The target is a putative pre-16S rRNA nuclease from a Flavobacteriales bacterium, and the binder is a nanobody (VHH).

Target sequence: MGKILACDYGLRRIGIAITDELQMIASPLETVATNEIWEYLSRVIPAEQIEIVVVGEPKGLRGEATDATAAANNFAKRLPKRFDGVQVERVNEMFTSKMASRALVAGGAKKSQRQKKGEIDKISAAIILQDFLASRGSIF

Starting nanobody: EVQLVESGGGLVQAGGSLRLSCAASGSTFNILYMGWYRQAPGKQRVVVASIFVNGLPFYSNSVKGRFTISRDNAKNTVYLQMNSLKPEDTAVYYCWLLRFDGKLYWGQGTQVTVSS

The two are predicted to dock like this:
């Protein structure tokens, strides 16, 4: 069973999360500059045997489309053309995921953790990925 | 580091209920989420439910509507209320905890057996 990767797409940075081989637990992995994402995926997708990439749909705080929404949609559309055998999935509850990310920062992170800009991005990716895993149900 | 102790497993008749608990001790700062997975004999491990530090829960489709995950942040404890139990729910249930830094911890597991 391959791993699943999630991308929390932003115009400047993309948060990355990854599952274990059993697709059970979503862990934050990295934050990558958006202009470096294709080189990054060219290394990570084969190295981690990624079978599914989940791309979040960024929305404003009121659920509106933002400049990032169109870019994320285009990114998701290009992914299967660049990587044979990789499925791309979308998570539609972006407002809920964004609120959960902000609440996690406010409620649980220590100050030093919050001061690392990349940490929030990859935590948001892990929330996106965990939501996807939960919505699929389990195989068995 | 972190130790997780599950409790509340046991033998129960189909249609019955159990409540699992998982208490975290040690380095319990920066918890991102906690959850449960289960493994039935001869089967792969599967996700059951998880809950983020702010209380947001996620459920696998096989348990949605029957199981409820909840969290007591003051006690660093997560609960799984399991209702309307079926023989297919028979498994070892494992608690897990993920911190913001990506460190993952698991418990020893607790057996749940549902007789028909």
């Amino acid at each position: 069973m391959g791993k699943i990767l999630a991308c929390d797409y932003g115009l400047r940075r993309i948060g990355i999360a990854i599952t274990d081989e059993l697709q059970m637990i979503a862990s934050p992995l990295e934050t990558v500059a958006t202009n470096e994402i294709w080189e990054y995926l060219s290394r990570v997708i084969p190295a981690e045997q990624i079978e599914i990439v989940v791309v979040g749909e960024p929305k404003g705080l009121r659920g509106e489309a933002t400049d990032a929404t169109a870019a994320a949609n285009n990114f998701a559309k290009r992914l299967p053309k660049r990587f044979d055998g990789v499925q791309v999935e979308r998570v539609n509850e972006m407002f809920t995921s964004k609120m959960a990310s902000r609440a996690l920062v406010a409620g649980g992170a220590k100050k030093s953790q919050r001061q690392k800009k990349g940490e929030i991005d990859k935590i948001s990716a892990a929330i996106i990925l965990q939501d996807f895993l939960a919505s699929r149900g389990s195989i068995f | 580091e972190v130790q997780l102790v599950e409790s509340g497993g046991g033998l129960v008749q189909a249609g019955g209920s159990l409540r699992l608990s998982c208490a975290a001790s040690g380095s319990t700062f920066n918890i991102l989420y906690m959850g449960w997975y289960r493994q039935a004999p001869g089967k792969q491990r599967v996700v059951v439910a998880s809950i983020f530090v702010n209380g947001l829960p996620f459920y696998s489709n096989s348990v949605k509507g029957r199981f409820t995950i909840s969290r007591d942040n003051a006690k660093n404890t997560v609960y799984l209320q399991m209702n309307s139990l079926k023989p297919e729910d028979t498994a070892v249930y494992y608690c897990w905890l993920l911190r913001f830094d990506g460190k993952l911890y698991w418990g020893q597991g607790t057996q749940v057996t549902v007789s028909s």

The site joins a loop and strand, target Leu22 to Pro28, with a helix carrying Ile123, Ile127, Gln130 and Asp131. Target Ala103 and Leu104 lie to one side. In the starting complex, CDR3 covers target Ile25 and Ser27, CDR1 bridges strand and helix, CDR2 lies along the helix, and framework residues surround target Met24. Numbering is sequential along each chain and follows no antibody scheme. All structures and outcomes here are computational predictions, and none has been measured in a laboratory.

Each candidate is compared with the reference, the best design so far, which is initially the starting nanobody.

Candidate 1 makes p.Leu98Arg in CDR3, where the leucine rests against target Ser27. Predicted affinity decreases sharply, and the nanobody can no longer be placed reliably. A long, charged side chain probably fits poorly in the space that leucine fills beside the strand.

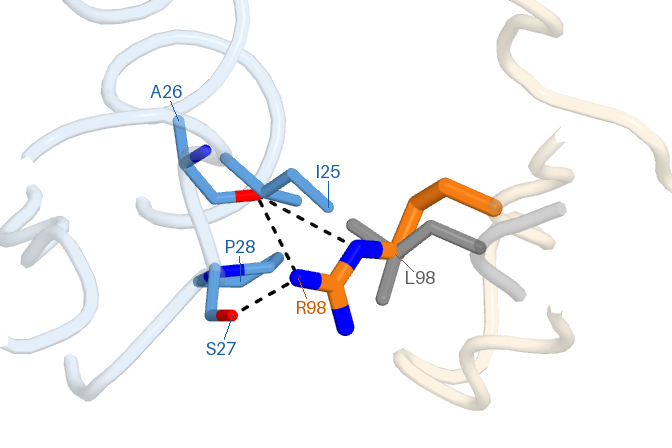
Binder edit p.Leu98Arg, with the old side chain in gray, the new one in orange, and target Ile25, Ala26, Ser27 and Pro28 in blue. In every panel, a dashed line is a polar contact in that particular model; only those that persist from model to model count as bonds in the text.

Candidate 2 pairs p.Trp96Asp with p.Phe100Tyr, both in CDR3. The tryptophan lies against target Ile25, and the phenylalanine meets target Leu104, Gln113 and Ile123. The result is a large decrease in predicted affinity, with no dependable pose to inspect. Putting a carboxylate against an isoleucine is chemically much harsher than adding a hydroxyl to a ring, but this candidate cannot separate the two effects.

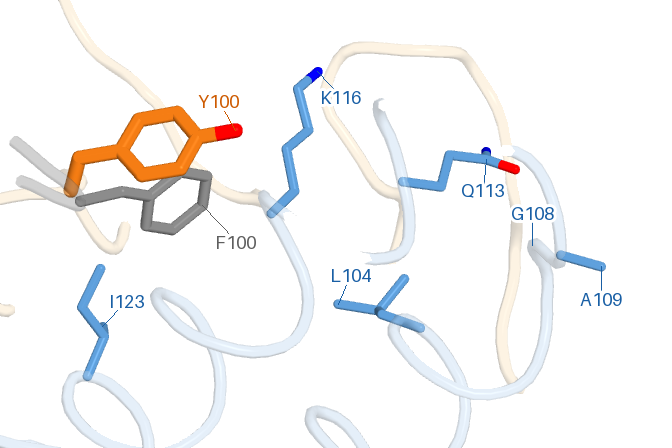
Binder edit p.Phe100Tyr near target Leu104, Gln113, Lys116 and Ile123.

Candidate 3 carries p.Leu32Ala in CDR1, at a leucine that touches target Pro28 and Ile123. Predicted affinity decreases steeply, and the arrangement of the complex becomes uncertain. Leucine spans nonpolar groups on both the strand and the helix, and alanine is probably too short to do the same.

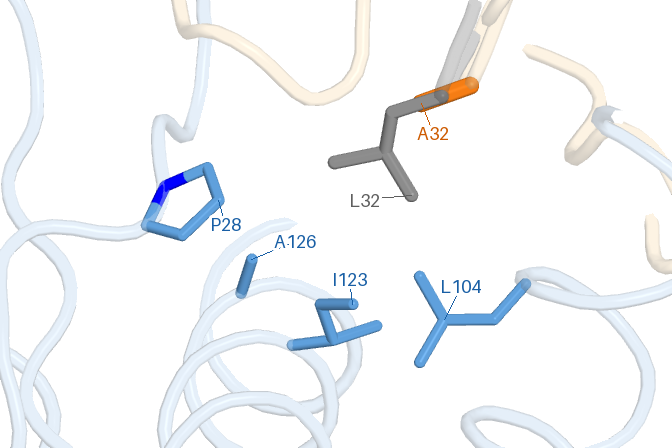
Binder edit p.Leu32Ala with target Pro28, Leu104, Ile123 and Ala126.

Candidate 4 combines p.Phe29Leu in CDR1 with p.Leu104Asp in CDR3. Binder Phe29 has no consistent target contact, while binder Leu104 helps cover target Ile25. Predicted affinity decreases, so the starting nanobody remains the reference. No trustworthy pose emerges. A charge beside target Ile25 could be costly, and losing the phenylalanine could alter how CDR1 folds.

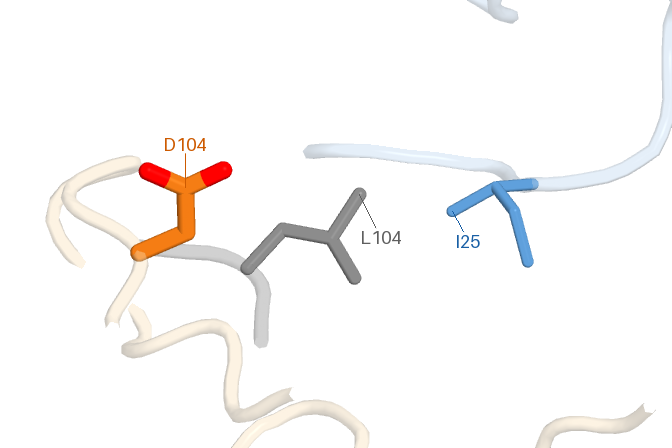
Binder edit p.Leu104Asp beside target Ile25.

Candidate 5 makes p.Tyr33Met in CDR1. The tyrosine hydrogen-bonds to the backbone of target Ala26, and it both hydrogen-bonds to and leans on target Gln130. Predicted affinity increases, and this candidate becomes the reference.

Methionine keeps the packing against target Gln130 and gives up both hydrogen bonds. CDR2 also gains contacts: binder Asn54 reaches target Leu104, and binder Leu56 and Phe58 reach target Ile127. A slimmer, flexible side chain may let the neighbouring loop settle onto the helix. Interface hydrogen bonds replace bonds to water, so losing them can cost less than one might expect.

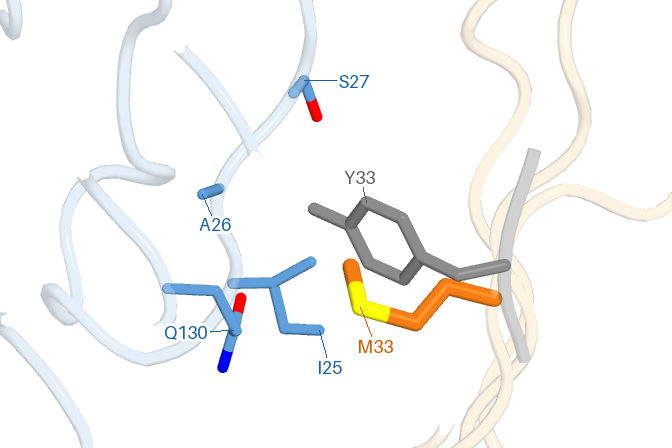
Binder edit p.Tyr33Met with target Ile25, Ala26, Ser27 and Gln130.

Candidate 6 brings p.Ser50Asn and p.Asn54Trp to CDR2. In the reference, the serine only grazes target Gln130 and the asparagine contacts target Leu104. Together the edits decrease predicted affinity.

Binder Asn50 still only grazes target Gln130, while the tryptophan spreads over target Met99, Arg102, Ala103 and Ile127. The nanobody moves, gaining backbone hydrogen bonds from CDR1 to target Gly107. It also loses the contacts of binder Arg45, Phe52 and Leu56 with target Leu22, Leu104 and Ile127, respectively. The new contacts apparently fail to make up for the displaced ones.

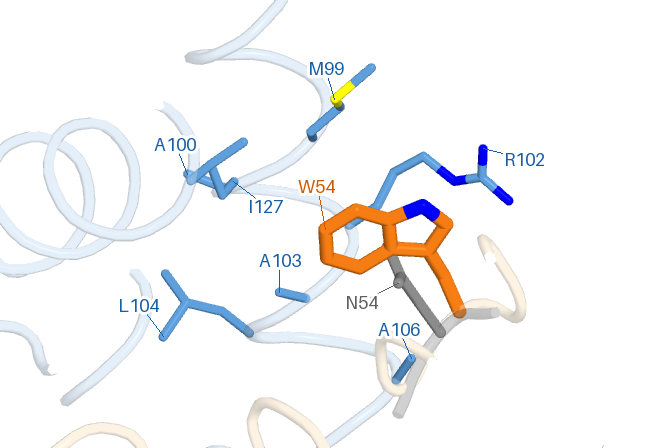
Binder edit p.Asn54Trp among target Met99, Arg102, Ala103, Leu104 and Ile127.

Candidate 7 joins p.Tyr59Phe in CDR2 with p.Leu98Tyr. The old tyrosine just brushes target Ala134, and the leucine sits on target Ser27. Predicted affinity decreases greatly, and no clear binding mode remains. A bulky ring at position 98 may crowd the strand, which would agree with the arginine result, although a contribution from position 59 cannot be excluded.

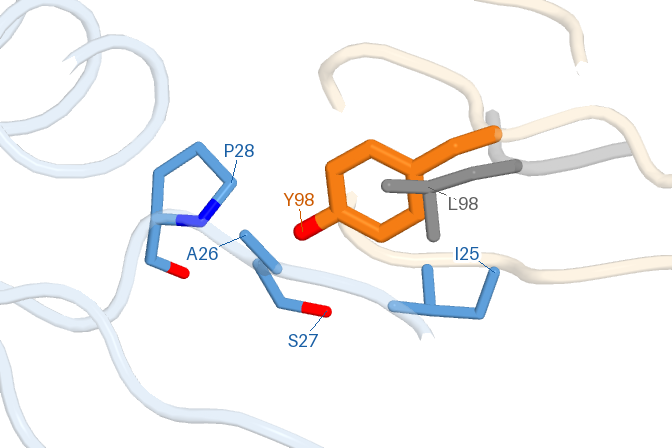
Binder edit p.Leu98Tyr alongside target Ile25, Ala26, Ser27 and Pro28.

Candidate 8 carries p.Ser50Glu and p.Tyr59Asn, at residues that lightly touch target Gln130 and Ala134, respectively. There is a steep decrease in predicted affinity. The pose is too uncertain for contacts to explain it. Glutamate might be too large here or be repelled by target Asp131, and the edit at position 59 might disturb CDR2.

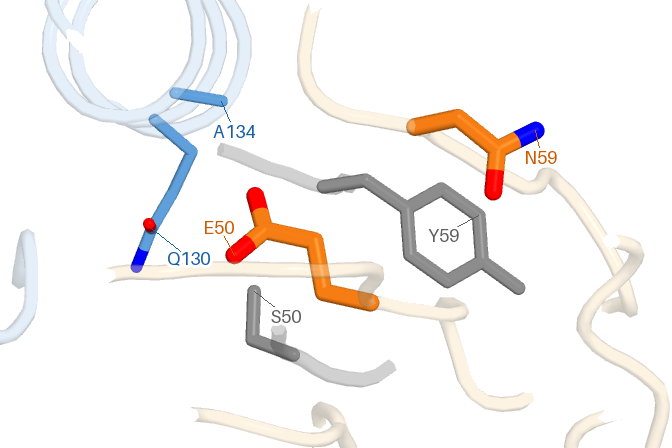
Binder edits p.Ser50Glu and p.Tyr59Asn with target Gln130 and Ala134.

Candidate 9 combines p.Leu32Gly with p.Leu56Met. The first leucine contacts target Pro28 and the second target Ile127. Predicted affinity decreases sharply, leaving no credible placement of the nanobody. Glycine removes the side chain and loosens the backbone, so the loss is consistent with the alanine result at position 32. The methionine's own effect is unknown.

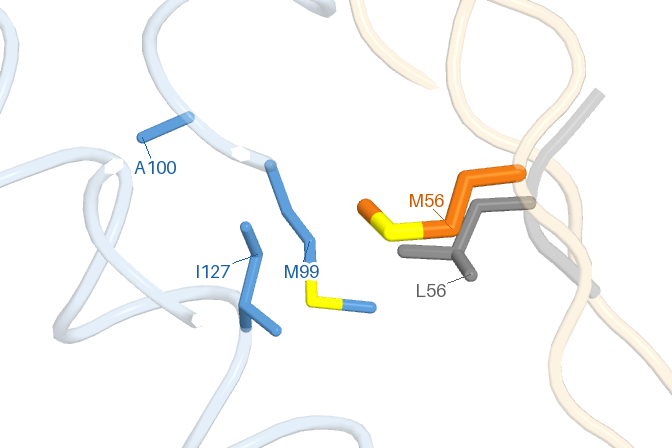
Binder edit p.Leu56Met near target Met99, Ala100 and Ile127.

Candidate 10 makes p.Ile31Ala, at a CDR1 residue with no lasting target contact. Predicted affinity is essentially unchanged, and the edit is not carried forward. Alanine makes no lasting contact either. The contrast with neighbouring binder Leu32 suggests that the cost of trimming this loop depends on whether the side chain meets the target.

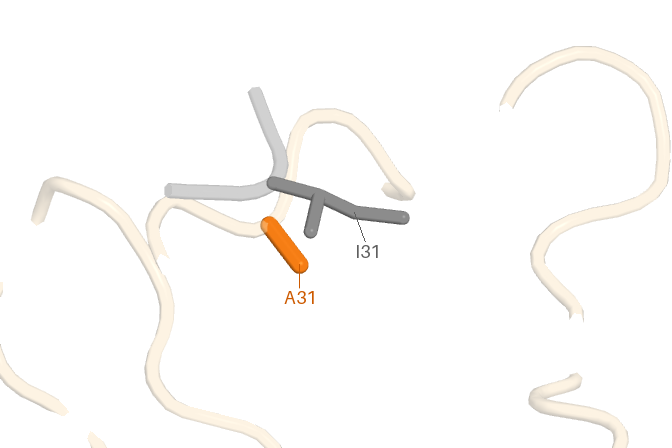
Binder edit p.Ile31Ala, with no target residue close enough to be drawn.

Candidate 11 introduces p.Trp96Val, replacing the ring that lies against target Ile25. Predicted affinity decreases.

Valine scarcely reaches that isoleucine, and the nanobody shifts. Binder Tyr37 picks up target Ile25 and a hydrogen bond to the backbone of target Met24, and binder Leu32 meets target Ile123. Meanwhile, binder Met33, Arg45 and Val47 lose their packing with target Gln130, Leu22 and Met24, respectively. Position 96 seems to need size as well as nonpolar character.

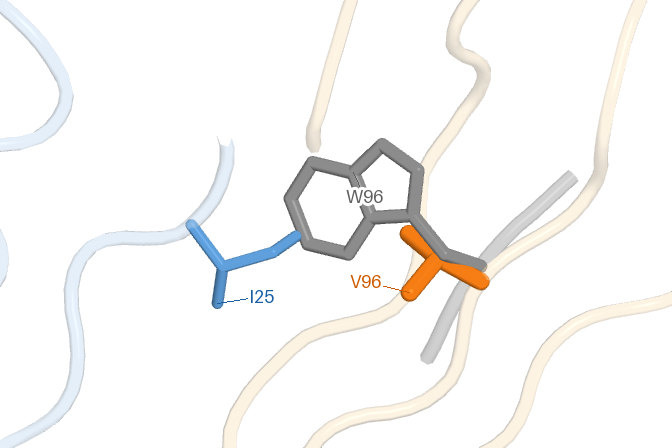
Binder edit p.Trp96Val beside target Ile25.

Candidate 12 makes p.Leu98Met at the leucine over target Ser27. This edit decreases predicted affinity. Methionine keeps the contact, but the pose changes: binder Arg45 leaves target Leu22, and binder Phe52 and Asn54 leave target Leu104. Taken with the arginine and tyrosine candidates, this suggests that leucine's compact, branched shape helps seat the whole nanobody.

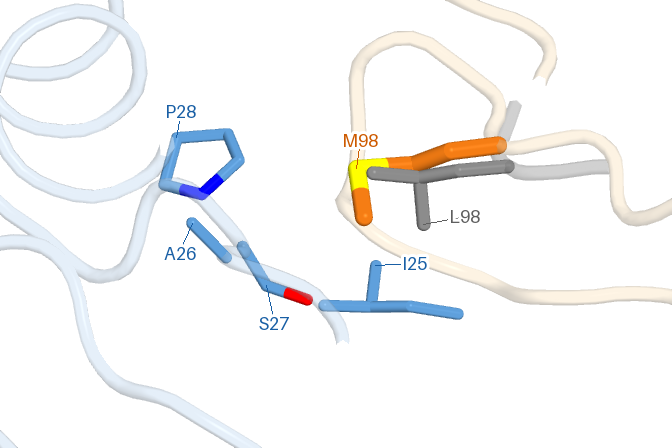
Binder edit p.Leu98Met with target Ile25, Ala26, Ser27 and Pro28.

Candidate 13 pairs p.Tyr59Thr with p.Phe100Tyr. In the reference, binder Tyr59 skims target Ala134 and binder Phe100 rests on target Ile123. Predicted affinity increases, and both edits join p.Tyr33Met in the new reference.

Threonine stays at the fringe of target Ala134. Binder Tyr100 keeps the contact with target Ile123 and adds a hydrogen bond to the backbone of target Leu104. That bond is a plausible contributor, though neither edit is tested alone. Tyrosine is evidently tolerated here, which points toward the aspartate as the problem in candidate 2.

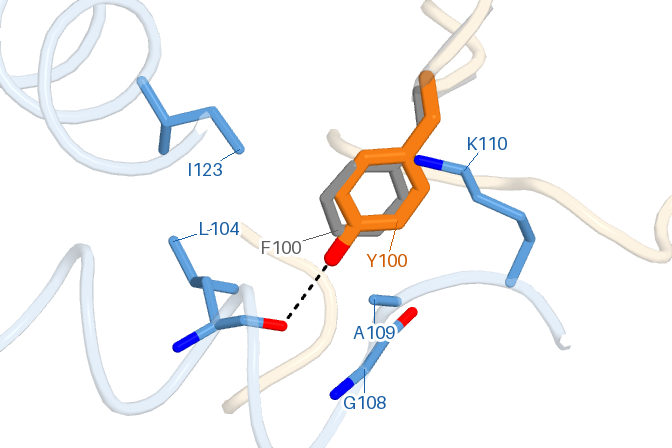
Binder edit p.Phe100Tyr with target Leu104, Gly108, Ala109, Lys110 and Ile123.

Candidate 14 combines p.Met33Arg with the reversions p.Thr59Tyr and p.Tyr100Phe. The methionine contacts target Gln130, the threonine grazes target Ala134, and the tyrosine engages target Ile123 and the backbone of target Leu104. A large decrease in predicted affinity follows, and the reference stands.

Arginine lies against target Gln130 and hydrogen-bonds to it and to the backbone of target Ala26, as the original tyrosine does. Phenylalanine touches target Ala103, Leu104, Gly107 and Ile123 without a hydrogen bond. The nanobody moves, bringing binder Val53 onto target Ala106 and Gly107, while binder Ser50 loses a hydrogen bond that it makes to target Gln130 in the reference. Burying a charge at position 33 may cost more than its bonds return, but the reversions may share the blame.

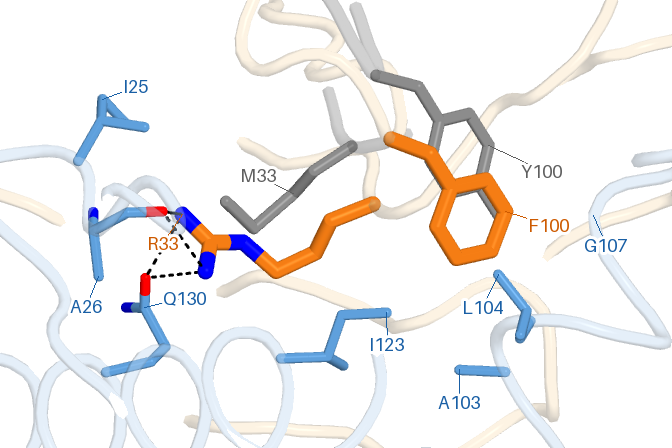
Binder edits p.Tyr100Phe and p.Met33Arg with target Ala26, Ala103, Leu104, Gly107, Ile123 and Gln130.

Candidate 15 carries p.Asn54Tyr and p.Phe58Ile in CDR2 and p.Gly102Arg in CDR3. The asparagine touches target Leu104, the phenylalanine lies across target Ile127, Gln130 and Asp131, and the glycine has no regular target contact. Predicted affinity increases, and all three edits enter the reference.

Binder Arg102 hydrogen-bonds to target Ser27 and lies along target Pro28 and Leu29. Binder Ile58 retains target Gln130 and Asp131, while binder Tyr54 has no consistent partner. The pose shifts, with binder Ser50 losing its bond to target Gln130 and binder Phe52 leaving target Leu104. Arginine's long stem and polar tip may suit this stretch of strand, but the gain belongs to the three edits together.

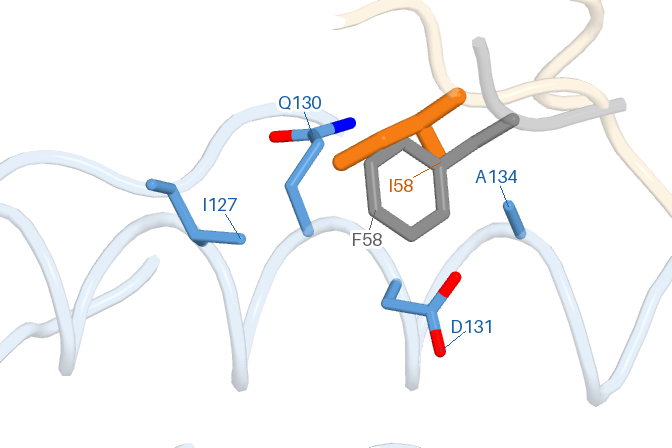
Binder edit p.Phe58Ile with target Ile127, Gln130, Asp131 and Ala134.

Candidate 15 is the best design overall, with a confidently modelled interface and a large increase in predicted affinity over the start. It carries p.Tyr33Met, p.Asn54Tyr, p.Phe58Ile, p.Tyr59Thr, p.Phe100Tyr and p.Gly102Arg.

Final nanobody: EVQLVESGGGLVQAGGSLRLSCAASGSTFNILMMGWYRQAPGKQRVVVASIFVYGLPITSNSVKGRFTISRDNAKNTVYLQMNSLKPEDTAVYYCWLLRYDRKLYWGQGTQVTVSS

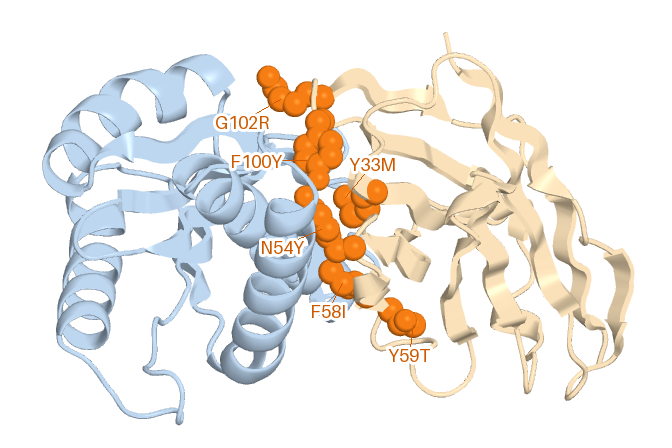
The whole final complex, with the target in pale blue, the binder in pale orange, and side chains that differ from the start as orange spheres.

The predictions favor a binder that covers the target's loop and strand with closely fitted nonpolar side chains. The clearest preferences are a large aromatic at binder position 96 against target Ile25, leucine at 98 against target Ser27, and leucine at 32 against target Pro28. Binder Leu104 and Trp106 complete the cover of target Ile25. The framework also takes part, with Tyr37, Arg45 and Val47 around target Met24 and Asn61 bonding to the backbone of target Ala134 and Ser135, although no edit tests these positions.

Along the helix, the predictions favor a flexible, uncharged methionine at binder position 33 against target Gln130, and binder Phe52 stays on target Ile127. Binder Tyr100 over target Ile123, Ile58 over target Gln130 and Asp131, and Arg102 along the target strand are favored only as parts of combined edits. The changes to avoid, on these predictions, are shrinking binder positions 32 or 96 and placing longer or bulkier side chains at 98. Less certainly, they also disfavor charges at 33, 50, 96 or 104, and extra contacts near target Gly107 that come at the expense of the existing fit.